Q: What is the target?

A: It is the small subunit of an assimilatory nitrite reductase (NAD(P)H) from Pseudomonadota, or possibly one domain of it.

Q: The target's sequence is MKDWTAVCSLDELPRLGARRVARARGMPVALFRTGDDRVFALLDRCPHKGGPLSQGIVYGDGVACPLHNQTISLADGHARAPDEGCTPTFACKLEDGRVWLDAEELAAKALDLQAPVAGPCAKAQA

The starting minibinder, 66 residues long, is GLDALLDDIARATSEEELQAALRRALLYLERNPESRRAFARKHKARGIRQESRYFERFMQIIMAHQ

Folding the sequences together gives this model.
């Protein structure tokens, strides 16, 4: 059973916008809202050169990196072809007008990203 | 319409106001993809200039996804 933490109301997350969620340890989590009101969460770090994805442009089901317009898929954190790389995803849900993140992931996931990502990125579950 | 979206972009006086106007434009173009060419033409005809990296990236996205 996941332990969920409410991190903002949906009204605080504009359509095609992003919001940064600070953590006690590790890099922030970027929240995103699509034009059709789906919510997603990624580590706030572009896989290419570490740019803050929360400052990128959300369009369709991706976010364009603010440093180089490489698009990262919001659902699985993978760079779209022909670009490569991925960024960790965080479990995220919209419930009762609030956006929730998995509390265990916030505490422990992706705390050290100085090591390169080895091999193909794991695909997010549907 | 398109003219109202372009008016908001041209009138923006802060980065926050500009990004909000651009998000509204992106949302409209997502829902009305047939309007992208007309949007680009009207933008060019108006000569809108904004000093913003976000605006530059927005234009790259709109022009590159023809």
């Amino acid at each position: 059973m996941k332990d969920w933490t409410a991190v903002c109301s949906l009204d605080e997350l504009p359509r095609l916008g992003a919001r940064r969620v600070a953590r006690a340890r590790g890099m922030p989590v970027a929240l995103f809202r699509t034009g059709d009101d789906r919510v997603f969460a990624l580590l706030d770090r572009c896989p290419h050169k570490g740019g803050p994805l929360s400052q990128g442009i959300v369009y369709g089901d991706g976010v364009a990196c603010p440093l180089h317009n490489q698009t990262i898929s919001l659902a699985d954190g993978h760079a779209r072809a022909p670009d490569e790389g991925c960024t960790p995803t965080f479990a995220c849900k919209l419930e009762d007008g609030r956006v929730w993140l998995d509390a265990e992931e916030l505490a422990a996931k992706a705390l050290d990203l100085q090591a390169p990502v080895a091999g193909p990125c794991a695909k997010a579950q549907a | 319409g398109l003219d109202a979206l372009l008016d908001d972009i041209a009138r923006a006086t802060s980065e926050e106001e500009l990004q909000a106007a651009l998000r509204r434009a992106l949302l409209y173009l997502e829902r009305n993809p047939e309007s992208r060419r007309a949007f680009a033409r009207k933008h060019k005809a108006r000569g809108i200039r904004q000093e913003s990296r976000y605006f530059e990236r927005f234009m790259q996205i709109i022009m590159a996804h023809q």

Where does it sit?

A: It covers strand residues L16, I57, Y59 and N69 of the target and loop residues including P14, R15, G35, G60 and P66. The binder's helix 2 lies against the L16 side, helix 4 reaches I57 and N69, and R36 on helix 3 meets Y59. All structures and binding effects here are computed, not measured.

Q: The first step is Q50P/I62V. What happens?

A: Predicted affinity is essentially unchanged. Neither position, one in a loop and one on helix 4, holds a steady target contact before or after. Binder L26 gains packing on target L16, and binder I61 on Y59, to no evident benefit. The starting design remains the incumbent, the best so far.

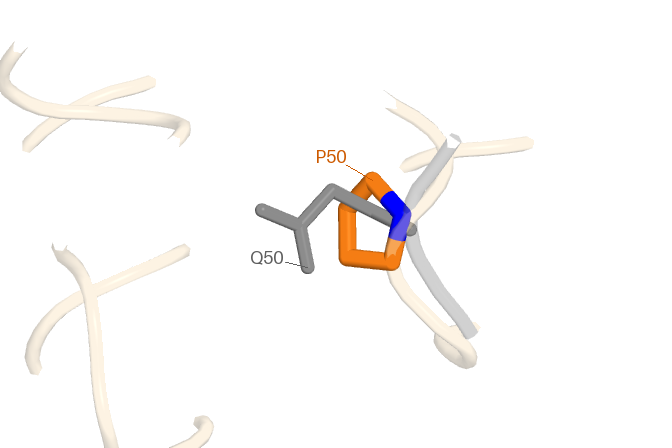
Q50P, with no target residue near enough to draw; close-ups show old side chains in gray, new ones in orange and target residues in blue. Here and below, any dashes link polar atoms that lie close in one sampled model; only those that persist from model to model count as bonds in the text.

Q: What about L26T/R36A?

A: The pair is predicted to diminish binding sharply, and is dropped. Both original residues pack against target Y59, and R36 also hydrogen-bonds to it. Shorter side chains may leave that ring uncovered, but the variant has no reliable docked position to confirm this.

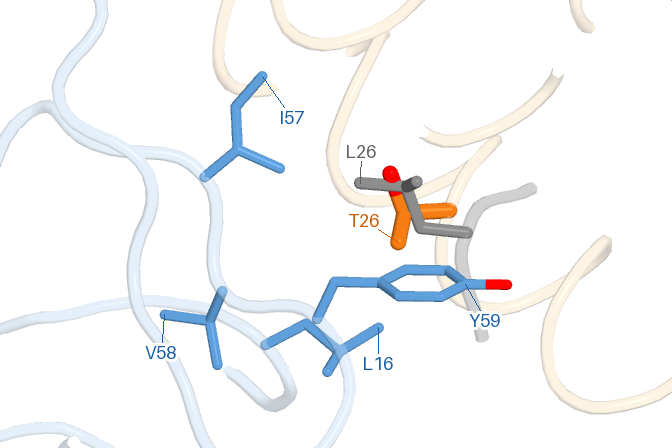
L26T beside target L16, I57, V58 and Y59.

Q: And Q19R/H43V/K44E/E51P?

A: Predicted affinity rises, making this the incumbent. Q19 on helix 2 has no steady partner, whereas the longer R19 hydrogen-bonds to both the side chain and backbone of target Q55. The other three positions stay out of contact, and binder I61 gains packing on Y59. The arginine is a plausible cause, but it is not isolated.

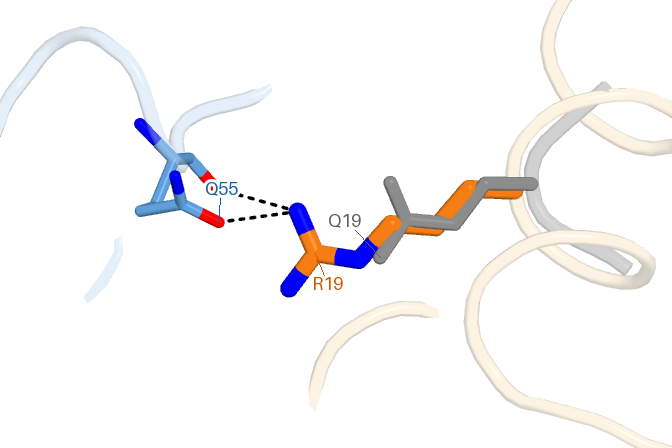
Q19R with target Q55.

Q: How does L27I/E30V/R36Y/R57M fare?

A: It is computed to be strongly unfavorable and is discarded. In the incumbent, L27 packs on target R15, L16 and G35; E30 lies against L16 and Y59 and hydrogen-bonds to the G60 backbone; R36 engages Y59; and R57 rests on N69. The variant cannot be placed with confidence, so the blame cannot be divided.

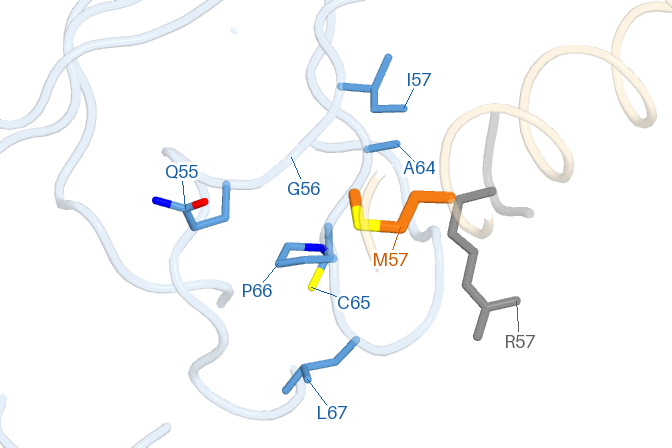
R57M near target Q55, I57, P66 and L67.

Q: What does R23K/L26Y do?

A: Predicted affinity falls steeply, and the incumbent stays. R23 packs on target P14 and L16, and L26 on Y59. Lysine keeps the charge but lacks arginine's flat tip, while tyrosine adds bulk. Either might spoil the fit, though no dependable complex emerges to show how.

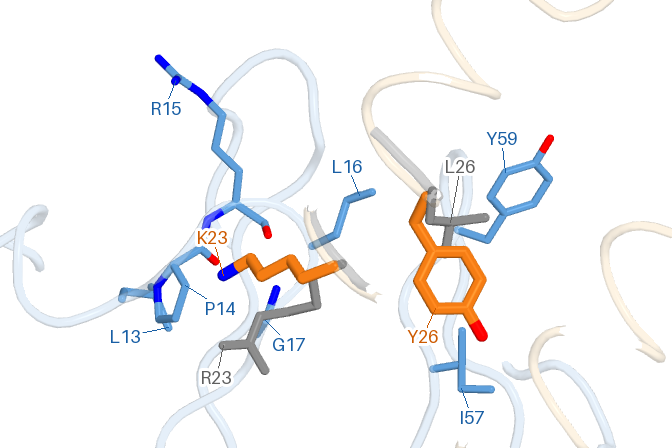
R23K/L26Y, overlaid on the earlier design's pose, with target P14, L16, I57 and Y59.

Q: Next is L27F/R31F.

A: This is predicted to be harmful and is not kept. F27 touches target R15, L16 and G35, just as leucine does. F31 removes a positive charge near R15, but also gives up R31's hydrogen bond to the G35 backbone and finds no steady contact. Binder E30 loses its packing on L16 too. Those losses may outweigh any relief from repulsion.

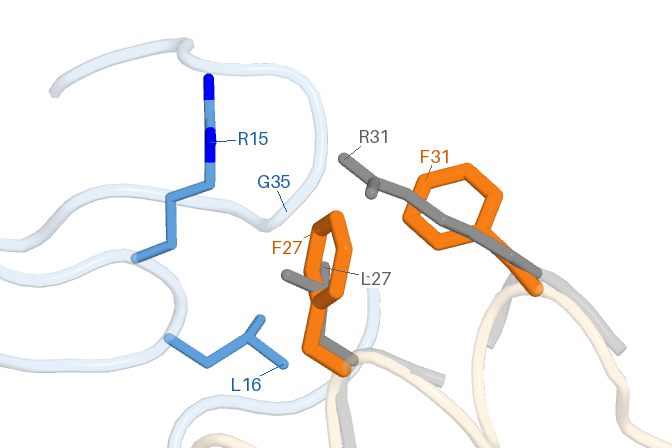
L27F/R31F beside target R15, L16 and G35.

Q: What follows from R23E/R36K?

A: It is predicted to diminish binding greatly, so it is set aside. The replacements reverse the charge of the residue lying on target P14 and L16 and shorten the one bonded to Y59. Their new contacts are unknown, because the variant's placement is too uncertain.

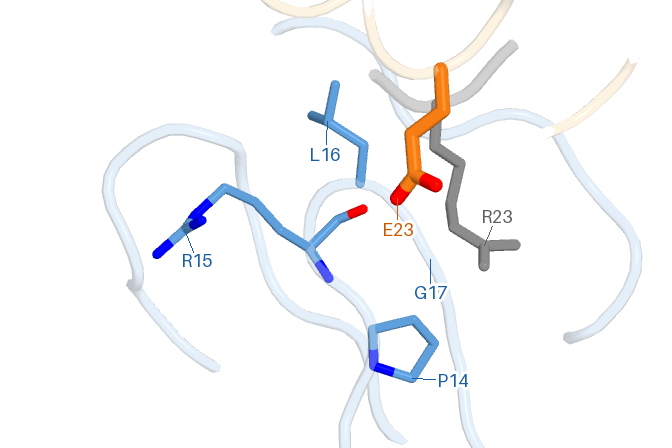
R23E with target P14, R15, L16 and G17.

Q: And L22G on its own?

A: It is predicted to boost binding and becomes the incumbent. The contacts do not explain why: position 22 on helix 2 has no steady target partner as either residue, and glycine usually destabilizes helices. Binder R19 even loses its bond to the Q55 side chain, keeping the one to the backbone.

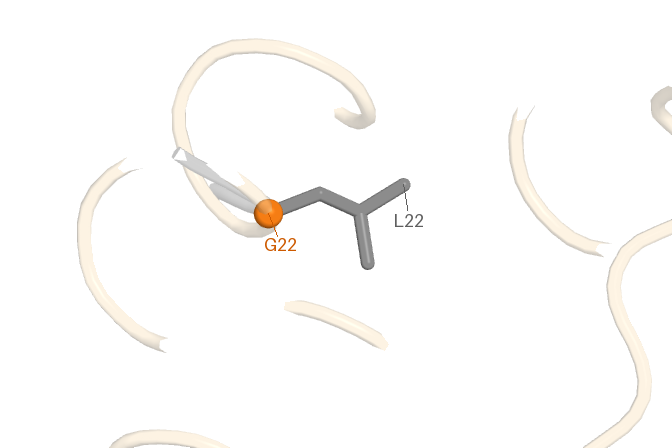
L22G, with no target residue close enough to show.

Q: What about R36Y/K42L?

A: This helix 3 pair is computed to be favorable and is carried forward. R36's hydrogen bond to target Y59 disappears, and neither Y36 nor position 42 has a steady contact. Binder L26 and E30 also stop packing on Y59. The gain is unexplained, but the R36 bond is evidently dispensable here, which cautions against blaming position 36 for the earlier losses.

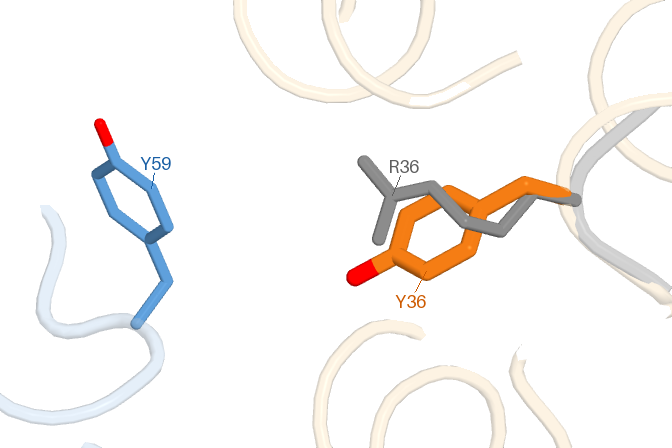
R36Y near target Y59.

Q: What is the effect of E16S?

A: It is predicted to be harmless, without displacing the incumbent. Binder position 16 on helix 2 has no lasting contact either way, which may be why its charge matters little.

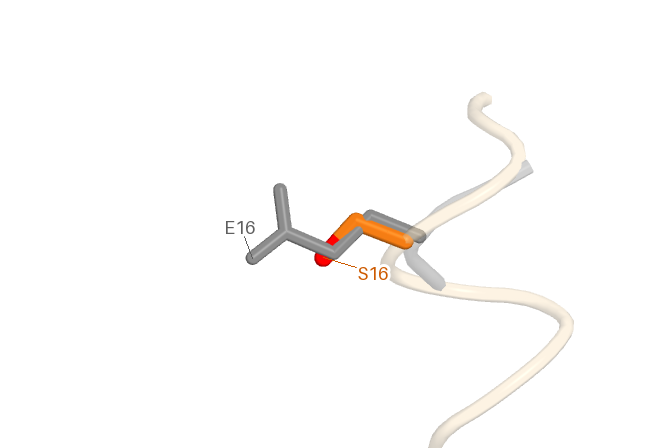
E16S, with no target residue within drawing range.

Q: And E16S/Q50P together?

A: Predicted affinity stays about level, and neither is adopted. Both positions remain out of steady contact with the target.

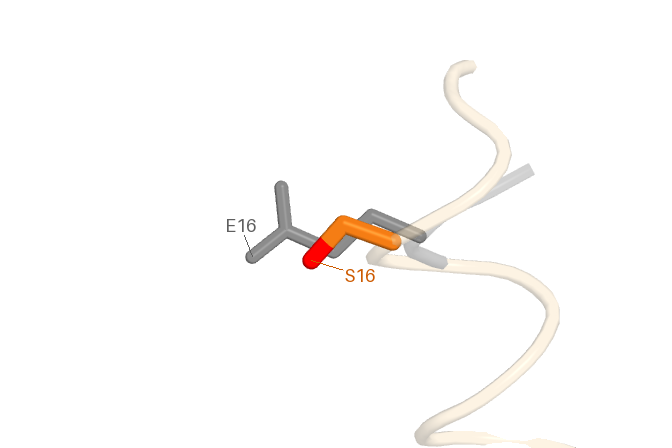
E16S in the paired variant, with no target residue near enough to appear.

Q: How about E34Q?

A: It is computed to be neutral, leaving the incumbent in place. This helix 3 residue has no regular target partner, charged or uncharged.

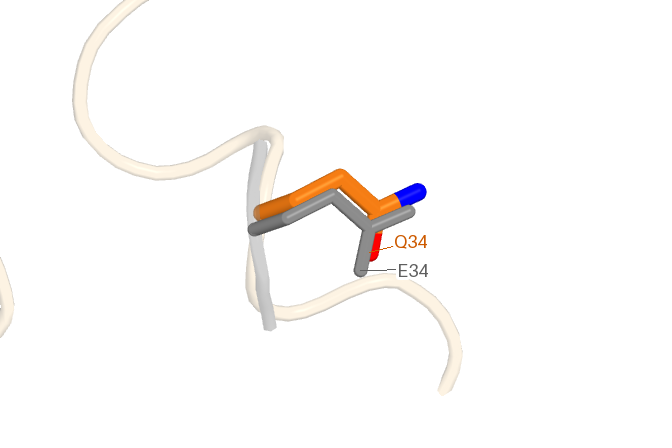
E34Q, with no target residue close enough to include.

Q: What happens with I61T?

A: Predicted affinity falls, so I61 stays. On helix 4, isoleucine spans target I57 and Y59, while the smaller, polar threonine retains only Y59. Binder R57 also loses its packing on P66. Binder L26 and E30 regain Y59 and Y36 hydrogen-bonds to it, without making up the difference. This suggests that nonpolar coverage of I57 is worth more than extra contacts with Y59.

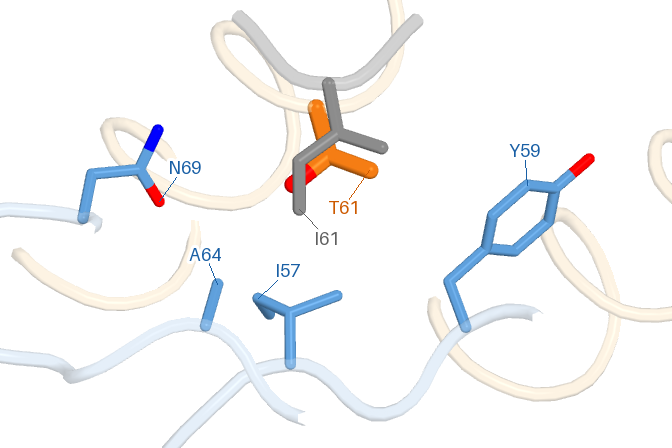
I61T among target I57, Y59, A64 and N69.

Q: What does R23K/E30K/Y54F/I61L give?

A: The set is predicted to be very harmful and is rejected. It alters R23 on target P14 and L16, reverses E30's charge beside L16 and G60, removes the hydroxyl from Y54 on I57, and reshapes I61 on I57 and Y59. With no trustworthy binding geometry, the conservative replacements cannot be judged apart from the drastic one.

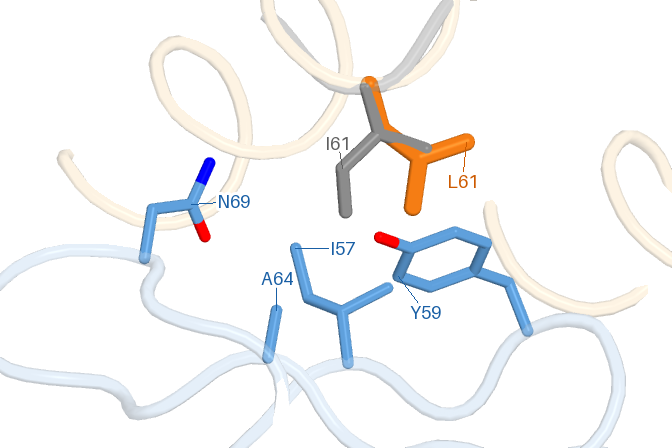
I61L, overlaid on the earlier design's pose, with target I57, Y59, A64 and N69.

Q: And R23D/L26I/R57T/I61P?

A: Predicted affinity falls a long way, and the incumbent holds. L26 now only grazes the target, but R23 covers P14 and L16, I61 covers I57 and Y59, and R57 lies along I57, P66 and N69, with a backbone hydrogen bond to N69. Aspartate and threonine have far less reach than arginine, and proline may disrupt helix 4. These are inferences, since the variant finds no convincing fit.

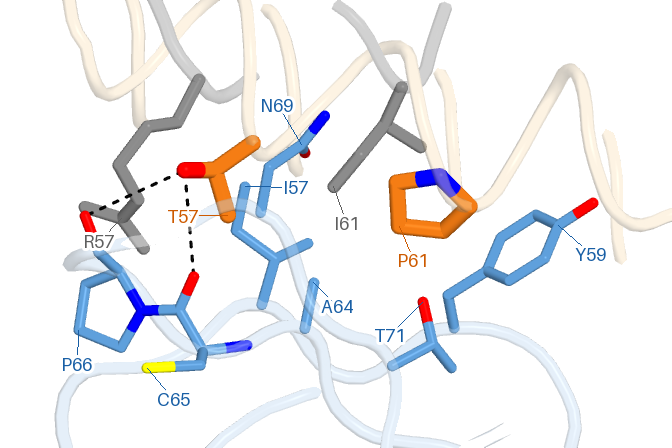
R57T/I61P near target I57, Y59, P66 and N69.

Q: What about R19L/E30M?

A: It is computed to be highly unfavorable and is not retained. R19 hydrogen-bonds to the backbone of target Q55, and E30 to that of G60 while packing on L16. Nonpolar side chains cannot reproduce those bonds, which may explain why no well-defined complex is predicted.

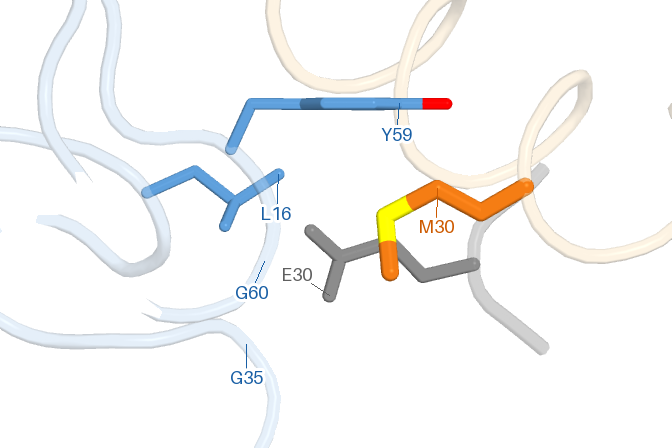
E30M beside target L16, G35, Y59 and G60.

Q: Which design comes out best?

A: The incumbent carrying Q19R/L22G/R36Y/K42L/H43V/K44E/E51P. Its predicted binding is far better than the starting design's, and its interface is modelled with confidence.

Its sequence is GLDALLDDIARATSEEELRAAGRRALLYLERNPESYRAFARLVEARGIRQPSRYFERFMQIIMAHQ

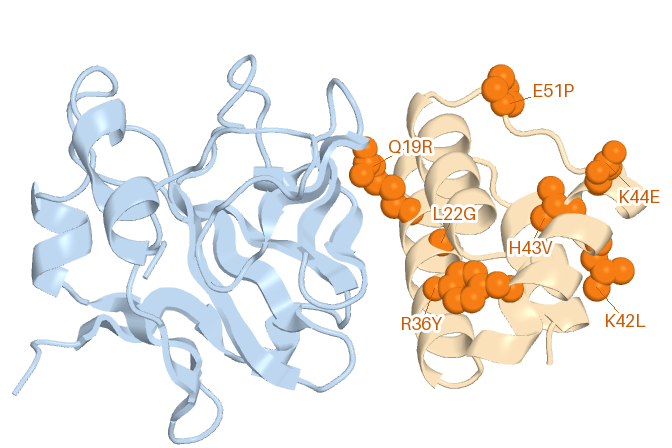
The final complex, with the target pale blue, the binder pale orange and side chains that differ from the start as orange spheres.

Q: So what does this target want from a binder?

A: The predictions favor two helices offering nonpolar packing bordered by hydrogen bonds. On binder helix 2, that means arginine at 19 reaching the target's Q55 backbone, arginine at 23 across P14 and L16, leucine at 27 against R15, L16 and G35, and glutamate at 30 bonding to the G60 backbone.

On helix 4, they favor isoleucine at 61 bridging target I57 and Y59, the contact with the most direct support. Around it, binder Y54 packs on I57, R57 spans I57, P66 and N69, and H65 rests on Y59, while Q60 hydrogen-bonds to N69 and R53 to the L67 backbone. Binder positions 16, 34 and 50 tolerate the replacements tried. Glycine at 22 and the Y36/L42 pair are favored for reasons the contacts do not reveal.

The predictions argue against a small polar residue at 61, paired phenylalanines at 27 and 31, and gaining Y59 contacts at the expense of I57. Every variant altering binder position 23, 26, 30 or 57 is predicted to bind far worse, so these are best left alone, although none is changed in isolation.